# Nanobody variants against a DUF960 protein

The target is a DUF960 domain-containing protein from Sporomusaceae.

Target sequence: MFTSKWYATRGIATEVGLDIQLTLWSMIDKRKKIGIEVDYLQVFELSINSKDGISVQKVIHRQECPPAIATYFLPIIETPIEMTIWAMDSEEYCMMLLPEEY

Starting nanobody, numbered sequentially along the chain: QLQLVESGGGLVQAGGSLRLSCTASGFTGVMGWFRQGPGKEREFVASISSDGGYTNYADSVKGRFTISRDNAKNTLYLQMNSLKSEDTAVYYCAADDGFVGFLPQEPGLWDYWGKGTRVTVSS

The two are predicted to dock like this:
Amino acid sequence: MFTSKWYATRGIATEVGLDIQLTLWSMIDKRKKIGIEVDYLQVFELSINSKDGISVQKVIHRQECPPAIATYFLPIIETPIEMTIWAMDSEEYCMMLLPEEY
Amino acid sequence: QLQLVESGGGLVQAGGSLRLSCTASGFTGVMGWFRQGPGKEREFVASISSDGGYTNYADSVKGRFTISRDNAKNTLYLQMNSLKSEDTAVYYCAADDGFVGFLPQEPGLWDYWGKGTRVTVSS
Repeated sequence: MFTSKWYATRGIATEVGLDIQLTLWSMIDKRKKIGIEVDYLQVFELSINSKDGISVQKVIHRQECPPAIATYFLPIIETPIEMTIWAMDSEEYCMMLLPEEY
Repeated sequence: QLQLVESGGGLVQAGGSLRLSCTASGFTGVMGWFRQGPGKEREFVASISSDGGYTNYADSVKGRFTISRDNAKNTLYLQMNSLKSEDTAVYYCAADDGFVGFLPQEPGLWDYWGKGTRVTVSS
């Protein structure tokens, strides 16, 4: 799973910076590295965590089967955003997309 | 192999203070403290970015504990004030190898661990 060539939709390419895109792909790779079987659908819930006037990108990375959830704070991201992003494996390719683009 | 060695644990009365240290054998990226109380799973306490500019705390310790680091000494600190009996635990230092500025909260997402230092808070 998630071993084929990676693509992004127009929506991802226009709304999501490359720094965020690469970070989300690396979270899938981290999940594989720690031995969790990856589901064909990876869900990323991006939100902005504000503390004392400092905004930090928060990402909740979840999948249904097997159930798994990881929470990340990413101070390295310069421009945090709020949205839901999917990554889907279709065997021959992998696609990062907005849920409304499915 | 990166090695992490904790120190500073001990017996302390409730309301007291302790300072934990963790010395790394080499370069570290993000670092954090976790703890494991009697009969409980290992839980997040605090994390700090590689340059020290961002810190995060569990709600149960916010305002009482302060995480810091001295990168010239490869040392992570946890200042623990206003200690409570529920703070009794083995405290573990954790690190990621510094390739990515990720601060995960789940213990399973951290690559390197110390052996832990025991803190006992008596009432």

All structures and outcomes here are computed predictions, and none has been confirmed by experiment.

## The target strand from Ala70 to Phe73

Binder Phe102 rests against target Thr23, Met27, Tyr72 and Leu74, while binder Gln105 pairs its backbone with target Thr71 and touches Phe73. What does p.Phe102Leu/p.Gln105Asp do?

Result: The pair is predicted to weaken binding, so the starting design remains the current lead. The variant cannot be placed reliably on the target. Leucine may fill less space than the ring, or aspartate may sit poorly beside target Phe73; the two effects cannot be separated.

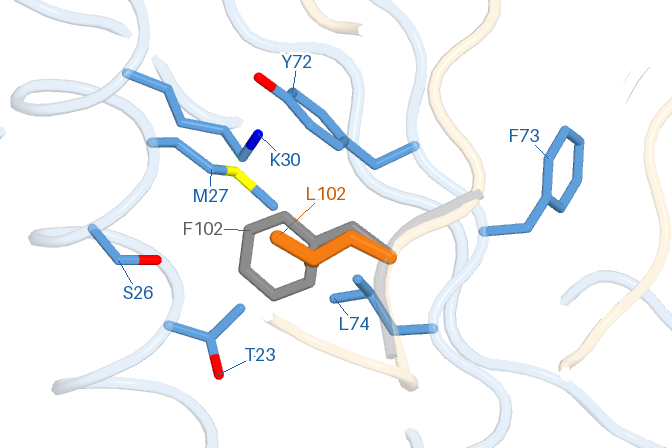
Close-up of p.Phe102Leu, with the old side chain gray, the new one orange and target residues, including Thr23, Met27, Tyr72 and Leu74, blue. The close-ups each come from a single predicted structure, whose polar contacts are dashed; a bond that most other predictions lack is treated as absent in the text.

Binder Gln105 hydrogen-bonds to target Thr71 through its backbone and lies against target Phe73. How does p.Gln105Phe fare alone?

Result: Predicted binding is much weaker, with no dependable bound arrangement. Phenylalanine could in principle make the same backbone bond, so the likelier problem is fitting its rigid bulk beside the strand.

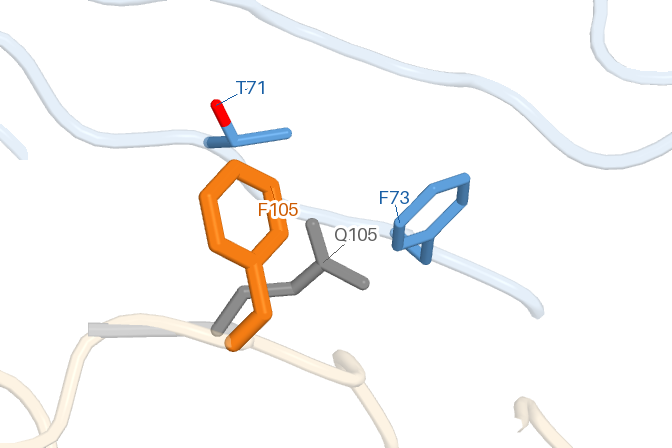
The p.Gln105Phe variant, laid onto the earlier design's pose, beside target Thr71 and Phe73.

Binder Asn56 also touches target Phe73. What follows from p.Asn56Asp?

Result: This edit is predicted to weaken binding greatly, and the new contacts are uncertain. The two side chains are nearly the same shape, which suggests that the cost lies in putting a negative charge against an aromatic ring.

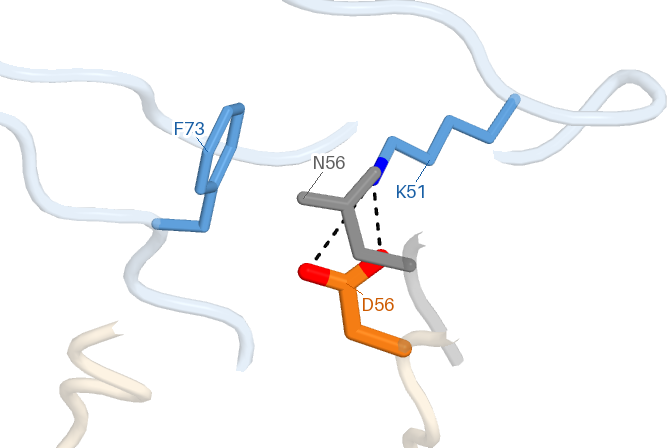
The p.Asn56Asp edit with target Lys51 and Phe73.

Binder Glu106 sits against target Ala70 and hydrogen-bonds to the backbone of target Thr71. What is the effect of p.Glu106Met?

Result: Binding is predicted to weaken sharply, and the nanobody finds no clear position. Methionine offers similar length but no carboxylate, so it probably cannot replace the hydrogen bond to the strand.

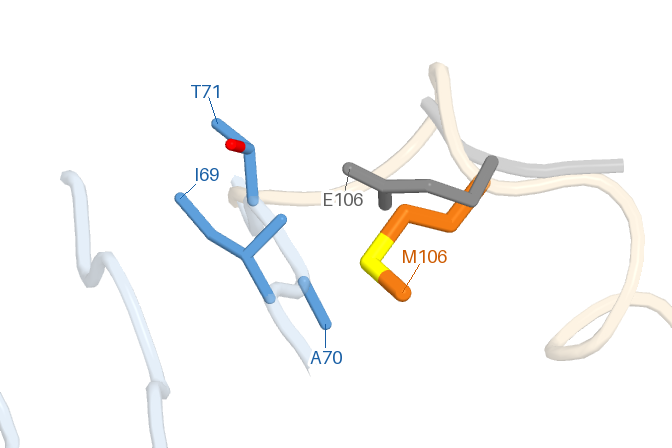
The p.Glu106Met variant, overlaid on the earlier design's pose, near target Ile69, Ala70 and Thr71.

## The helix near target Ile34 and the neighboring strands

Binder Gly108 only grazes target Ile34. What happens with p.Gly108Ile?

Result: The edit is predicted to strengthen binding, and this variant becomes the current lead. Binder Ile108 now nestles against target Ile34, although binder Thr55 loses its backbone hydrogen bond to target Lys51. The gain plausibly comes from covering a hydrophobic spot that glycine leaves open.

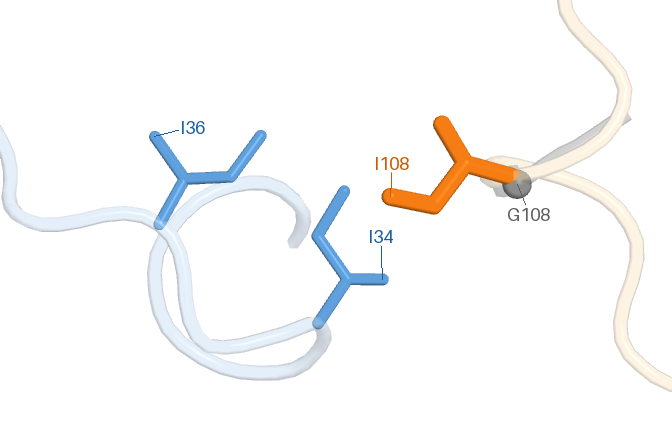
The p.Gly108Ile edit beside target Ile34 and Ile36.

In the current lead, binder Tyr54 hydrogen-bonds to target Asn49 and touches Val56 and Pro75, while binder Asp96 forms a salt bridge with target Lys30. How does p.Tyr54Asp/p.Asp96Phe compare?

Result: A large weakening of binding is predicted, without a trustworthy structure of the complex. One edit takes a ring off a nonpolar patch and the other removes a charge partner, so either could be responsible.

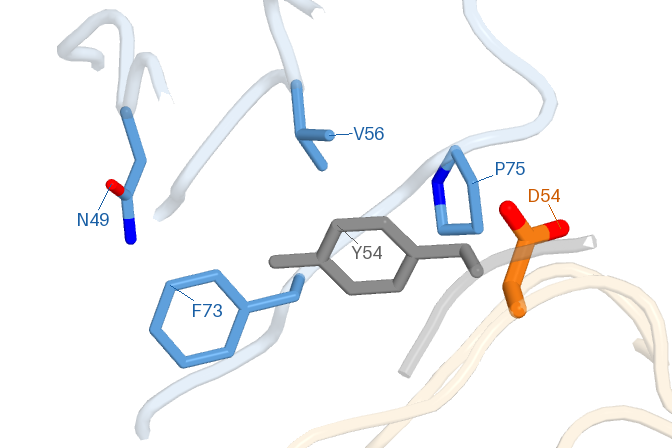
The p.Tyr54Asp edit among target Asn49, Val56, Phe73 and Pro75.

Binder Phe102 reaches target Thr23, Met27, Tyr72 and Leu74, and binder Pro104 also leans on that tyrosine. What comes of p.Phe102Leu/p.Pro104Asn?

Result: Together they are predicted to weaken binding severely, leaving the contacts unresolved. Both edits may reduce the nonpolar cover over target Tyr72, and losing proline may loosen the loop. Leucine at binder position 102 has now appeared in two unfavorable pairs, but never alone.

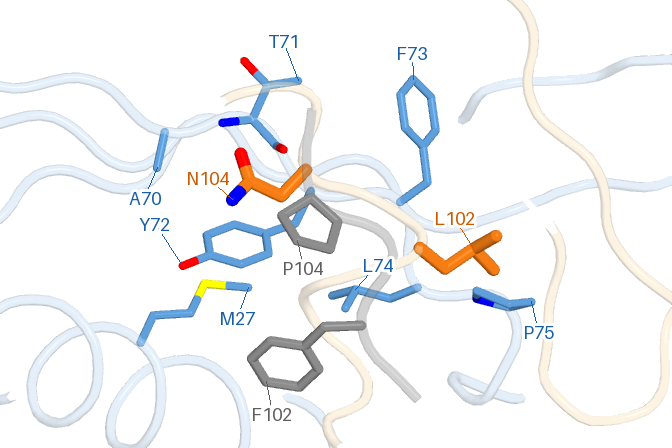
The p.Phe102Leu/p.Pro104Asn variant, laid onto the earlier design's pose, with target Met27 and Ala70 through Pro75.

Binder Leu103 pairs its backbone with target Phe73 and touches both that residue and Pro75. Binder Leu109 contacts target Lys30, Ala70 and Tyr72, and its backbone hydrogen-bonds to the lysine. What does p.Leu103Val/p.Leu109Asp do?

Result: Modelled binding becomes far weaker, and no reliable placement emerges. Valine has less reach than leucine, and aspartate brings charge into a largely nonpolar contact. Either may matter, and the nearby target Lys30 is apparently not enough to rescue the pair.

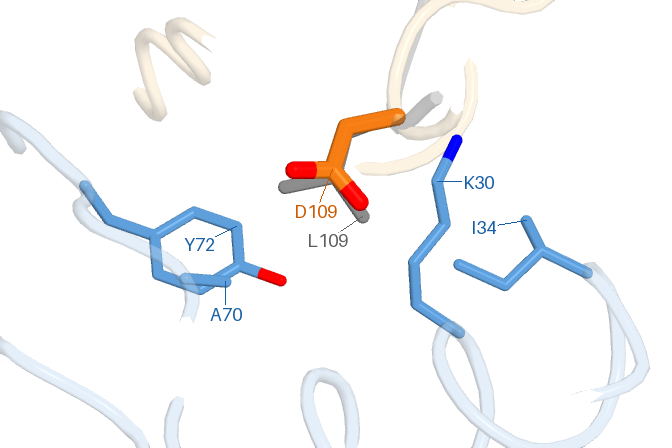
The p.Leu109Asp edit with target Lys30, Ile34, Ala70 and Tyr72.

Binder Tyr54 hydrogen-bonds to target Asn49 and covers Val56 and Pro75. Binder Glu106 now touches target Ala70 and Thr71, bonding to both the backbone and side chain of the threonine. How does p.Tyr54Met/p.Glu106Thr fare?

Result: This combination is predicted to weaken binding greatly, and its bound geometry is uncertain. Methionine lacks the tyrosine's ring and hydroxyl, while threonine may be too short to reach the strand. Neither edit can be singled out.

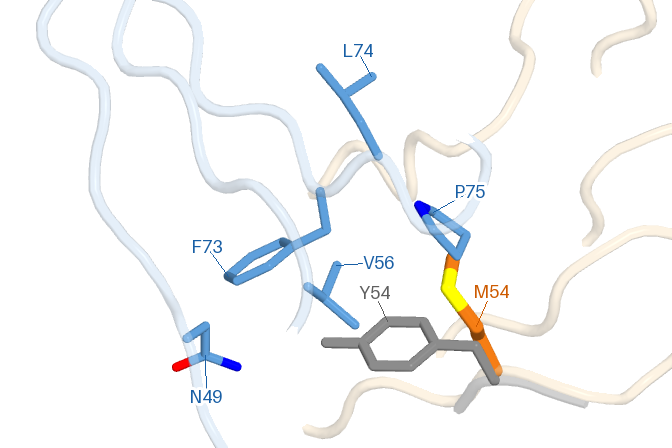
The p.Tyr54Met edit, overlaid on the earlier design's pose, near target Asn49, Val56, Phe73 and Pro75.

## The long binder loop between helix and strand

Binder Phe99 has no consistent contact with the target. What is the effect of p.Phe99Pro?

Result: Proline is predicted to strengthen binding, and it joins Ile108 in the current lead. It only brushes target Ser26, so the contacts do not explain the gain. One possibility is that it restrains the loop in a shape suited to the target.

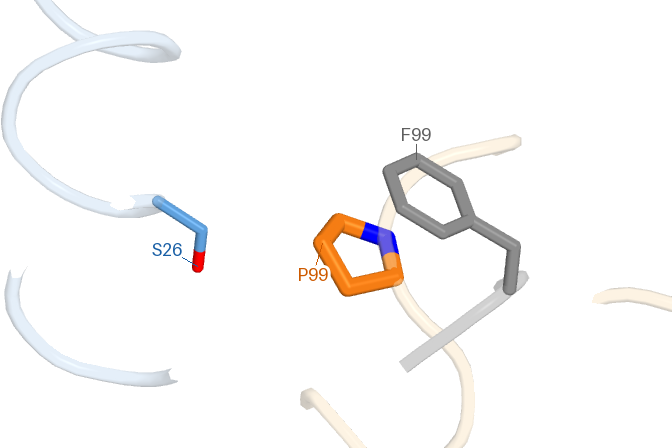
The p.Phe99Pro edit near target Ser26.

Binder Glu106 still lies against target Ala70 and Thr71, with hydrogen bonds to the threonine's backbone and side chain. What happens with p.Glu106Asp?

Result: Despite the conserved charge, binding is predicted to weaken sharply. Binder Asp106 keeps only the bond to the target backbone. Elsewhere, binder Leu109 leaves target Ala70, and binder Phe102 gains contact with target Ser26. Together with the methionine and threonine variants, this suggests that position 106 needs both glutamate's reach and its carboxylate.

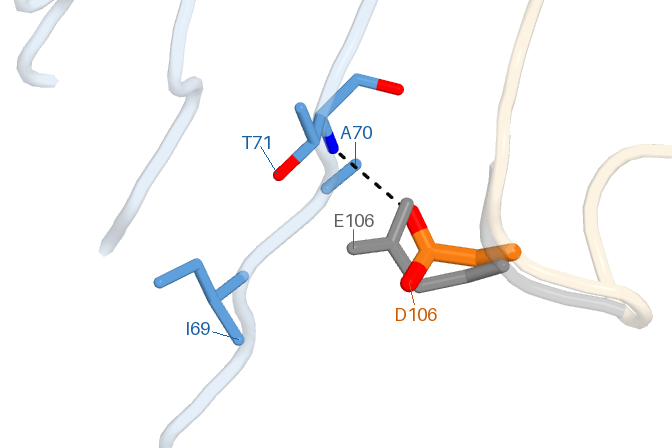
The p.Glu106Asp edit beside target Ile69, Ala70 and Thr71.

Binder Gly101 skims target Phe73 through Ile76, and binder Ile108 rests on target Ile34 and Ile36. What follows from p.Gly101Met/p.Ile108Met?

Result: The prediction is for much weaker binding. Binder Met101 only grazes target Phe73 and Pro75, while Met108 retains both isoleucine contacts. Binder Glu106 loses its packing and side-chain bond with target Thr71, and binder Leu109 trades target Ala70 for Ile34. The loop may have shifted, though either edit could cause that.

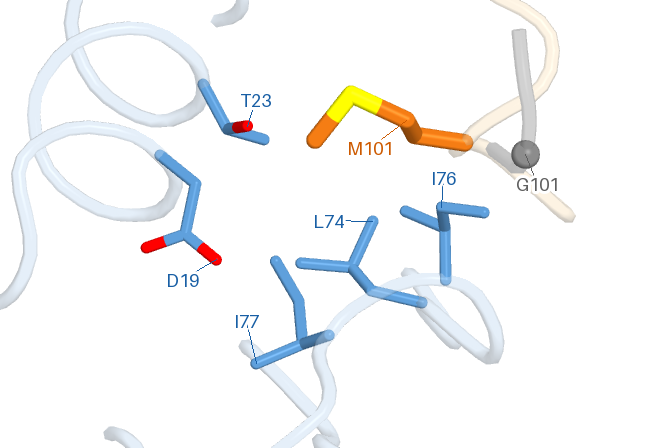
The p.Gly101Met edit with target Asp19, Thr23, Leu74, Ile76 and Ile77.

## The helix face around target Lys30

Binder Leu109 touches target Ala70 and Tyr72, and its backbone accepts a hydrogen bond from target Lys30. How does p.Leu109Arg compare?

Result: Arginine is predicted to weaken binding severely, and the complex has no well-defined arrangement. A long, charged side chain probably fits poorly where compact leucine sits, and repulsion from target Lys30 may add to the cost.

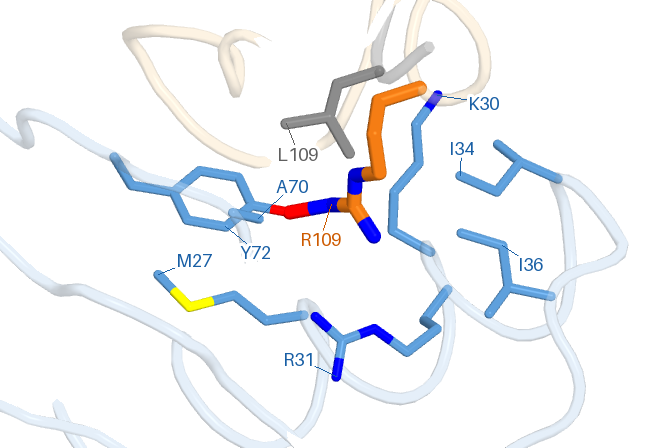
The p.Leu109Arg edit among target residues including Lys30, Arg31, Ile34, Ala70 and Tyr72.

Binder Val100 makes only glancing contact with target Ile76, and binder Pro104 lies against target Tyr72. What does p.Val100Phe/p.Pro104Ile do?

Result: The pair is predicted to strengthen binding, and both edits enter the current lead. Binder Phe100 settles on target Leu22, Thr23 and Ser26, while binder Ile104 keeps target Tyr72 and adds Lys30. Binder Phe102 also gains target Ser26 and Lys30, and binder Tyr54 regains its bond to target Asn49.

In exchange, binder Glu106 loses its packing and side-chain bond with target Thr71, and binder Leu109 leaves target Ala70. Broader coverage of the helix probably outweighs these losses, but the credit belongs to the pair.

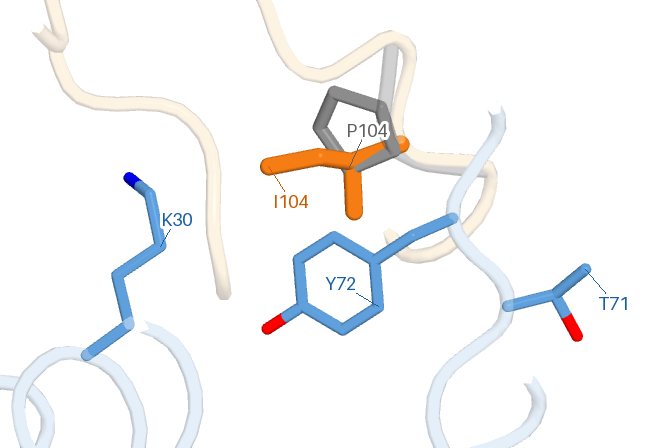
The p.Pro104Ile edit with target Lys30, Thr71 and Tyr72.

Binder Gly101 lightly meets target Phe73 and Pro75, while binder Phe102 now spans target Thr23, Ser26, Met27, Lys30, Tyr72 and Leu74. What comes of p.Gly101Phe/p.Phe102Thr?

Result: Predicted binding weakens greatly, and no new contacts can be assigned with confidence. Threonine probably leaves the space between helix and strand underfilled, and a ring one position earlier does not appear to compensate. Replacing glycine may carry its own cost.

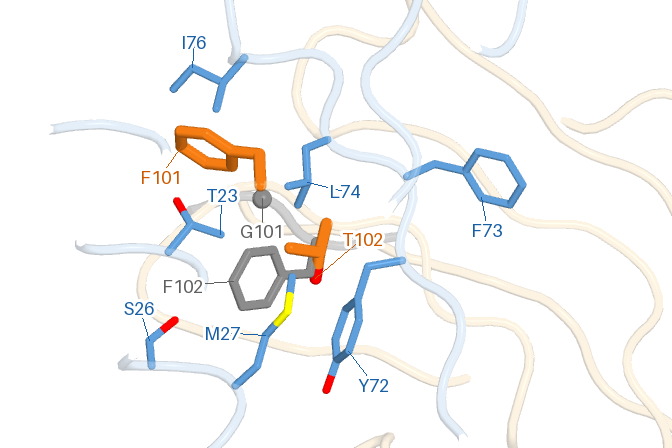
The p.Gly101Phe/p.Phe102Thr edits among target residues including Thr23, Met27, Tyr72 and Leu74.

Binder Leu109 now lies against target Lys30 and Ile34. What is the effect of p.Leu109Met?

Result: Even this mild substitution is predicted to weaken binding by a wide margin. Binder Met109 keeps both contacts and adds target Tyr72 and a backbone hydrogen bond to Lys30, which also gains a salt bridge with binder Asp111. However, binder Phe102 loses target Ser26 and Lys30, and binder Ile104 loses that lysine too. The local contacts do not explain the outcome, so the cost may lie in the neighbors' disturbed packing.

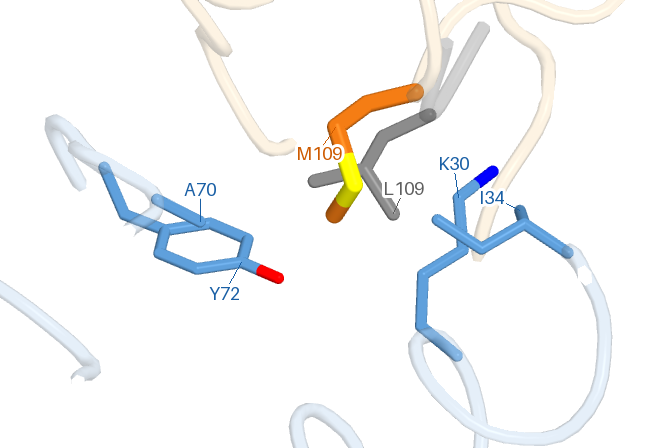
The p.Leu109Met edit beside target Lys30, Ile34, Ala70 and Tyr72.

## The whole interface

The best design overall carries p.Phe99Pro/p.Val100Phe/p.Pro104Ile/p.Gly108Ile. Its interface is modelled with confidence, and it is predicted to bind far more strongly than the start.

Final sequence: QLQLVESGGGLVQAGGSLRLSCTASGFTGVMGWFRQGPGKEREFVASISSDGGYTNYADSVKGRFTISRDNAKNTLYLQMNSLKSEDTAVYYCAADDGPFGFLIQEPILWDYWGKGTRVTVSS

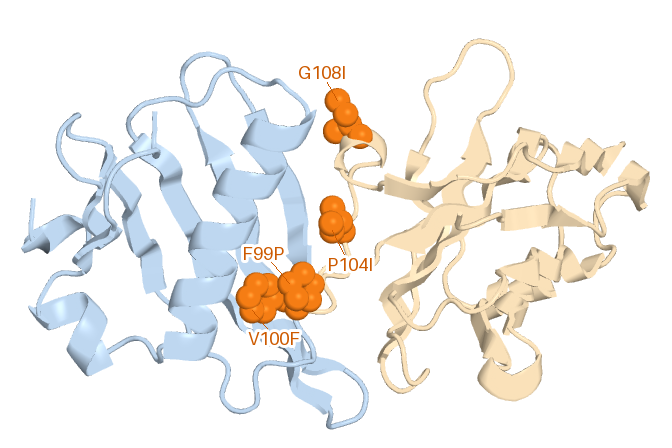
The whole final complex, with the target pale blue, the binder pale orange and side chains that differ from the start shown as orange spheres.

Along the target helix, the predictions favor broad hydrophobic coverage. Binder Phe102 bridges helix and strand, flanked by aromatic Phe100 and branched Ile104, which are supported as a pair. Binder Ile108 and Leu109 cover target Ile34, and proline is favored at binder position 99, perhaps for loop shape. Acidic binder residues Asp96 and Asp111 pair with target Lys30 and Lys33, respectively, though neither is tested alone.

Along the strands, the predictions favor keeping the backbone pairing of binder Leu103 and Gln105 with target Phe73 and Thr71, and a full-length glutamate at binder position 106 to reach that threonine. They also favor neutral binder Asn56 against target Phe73. Binder Tyr54, changed only in paired edits, supplies a ring over target Val56 and Pro75 and a hydrogen bond to Asn49.

The predictions disfavor negative charge at binder position 56, a bulky ring at 105, and a shorter or nonpolar side chain at 106. They also go against every variant that replaces binder Gly101, Phe102 or Leu109, although only Leu109 is changed alone. Similar chemistry is no guarantee on this surface, where side-chain length and shape appear to matter as much as charge or hydrophobicity.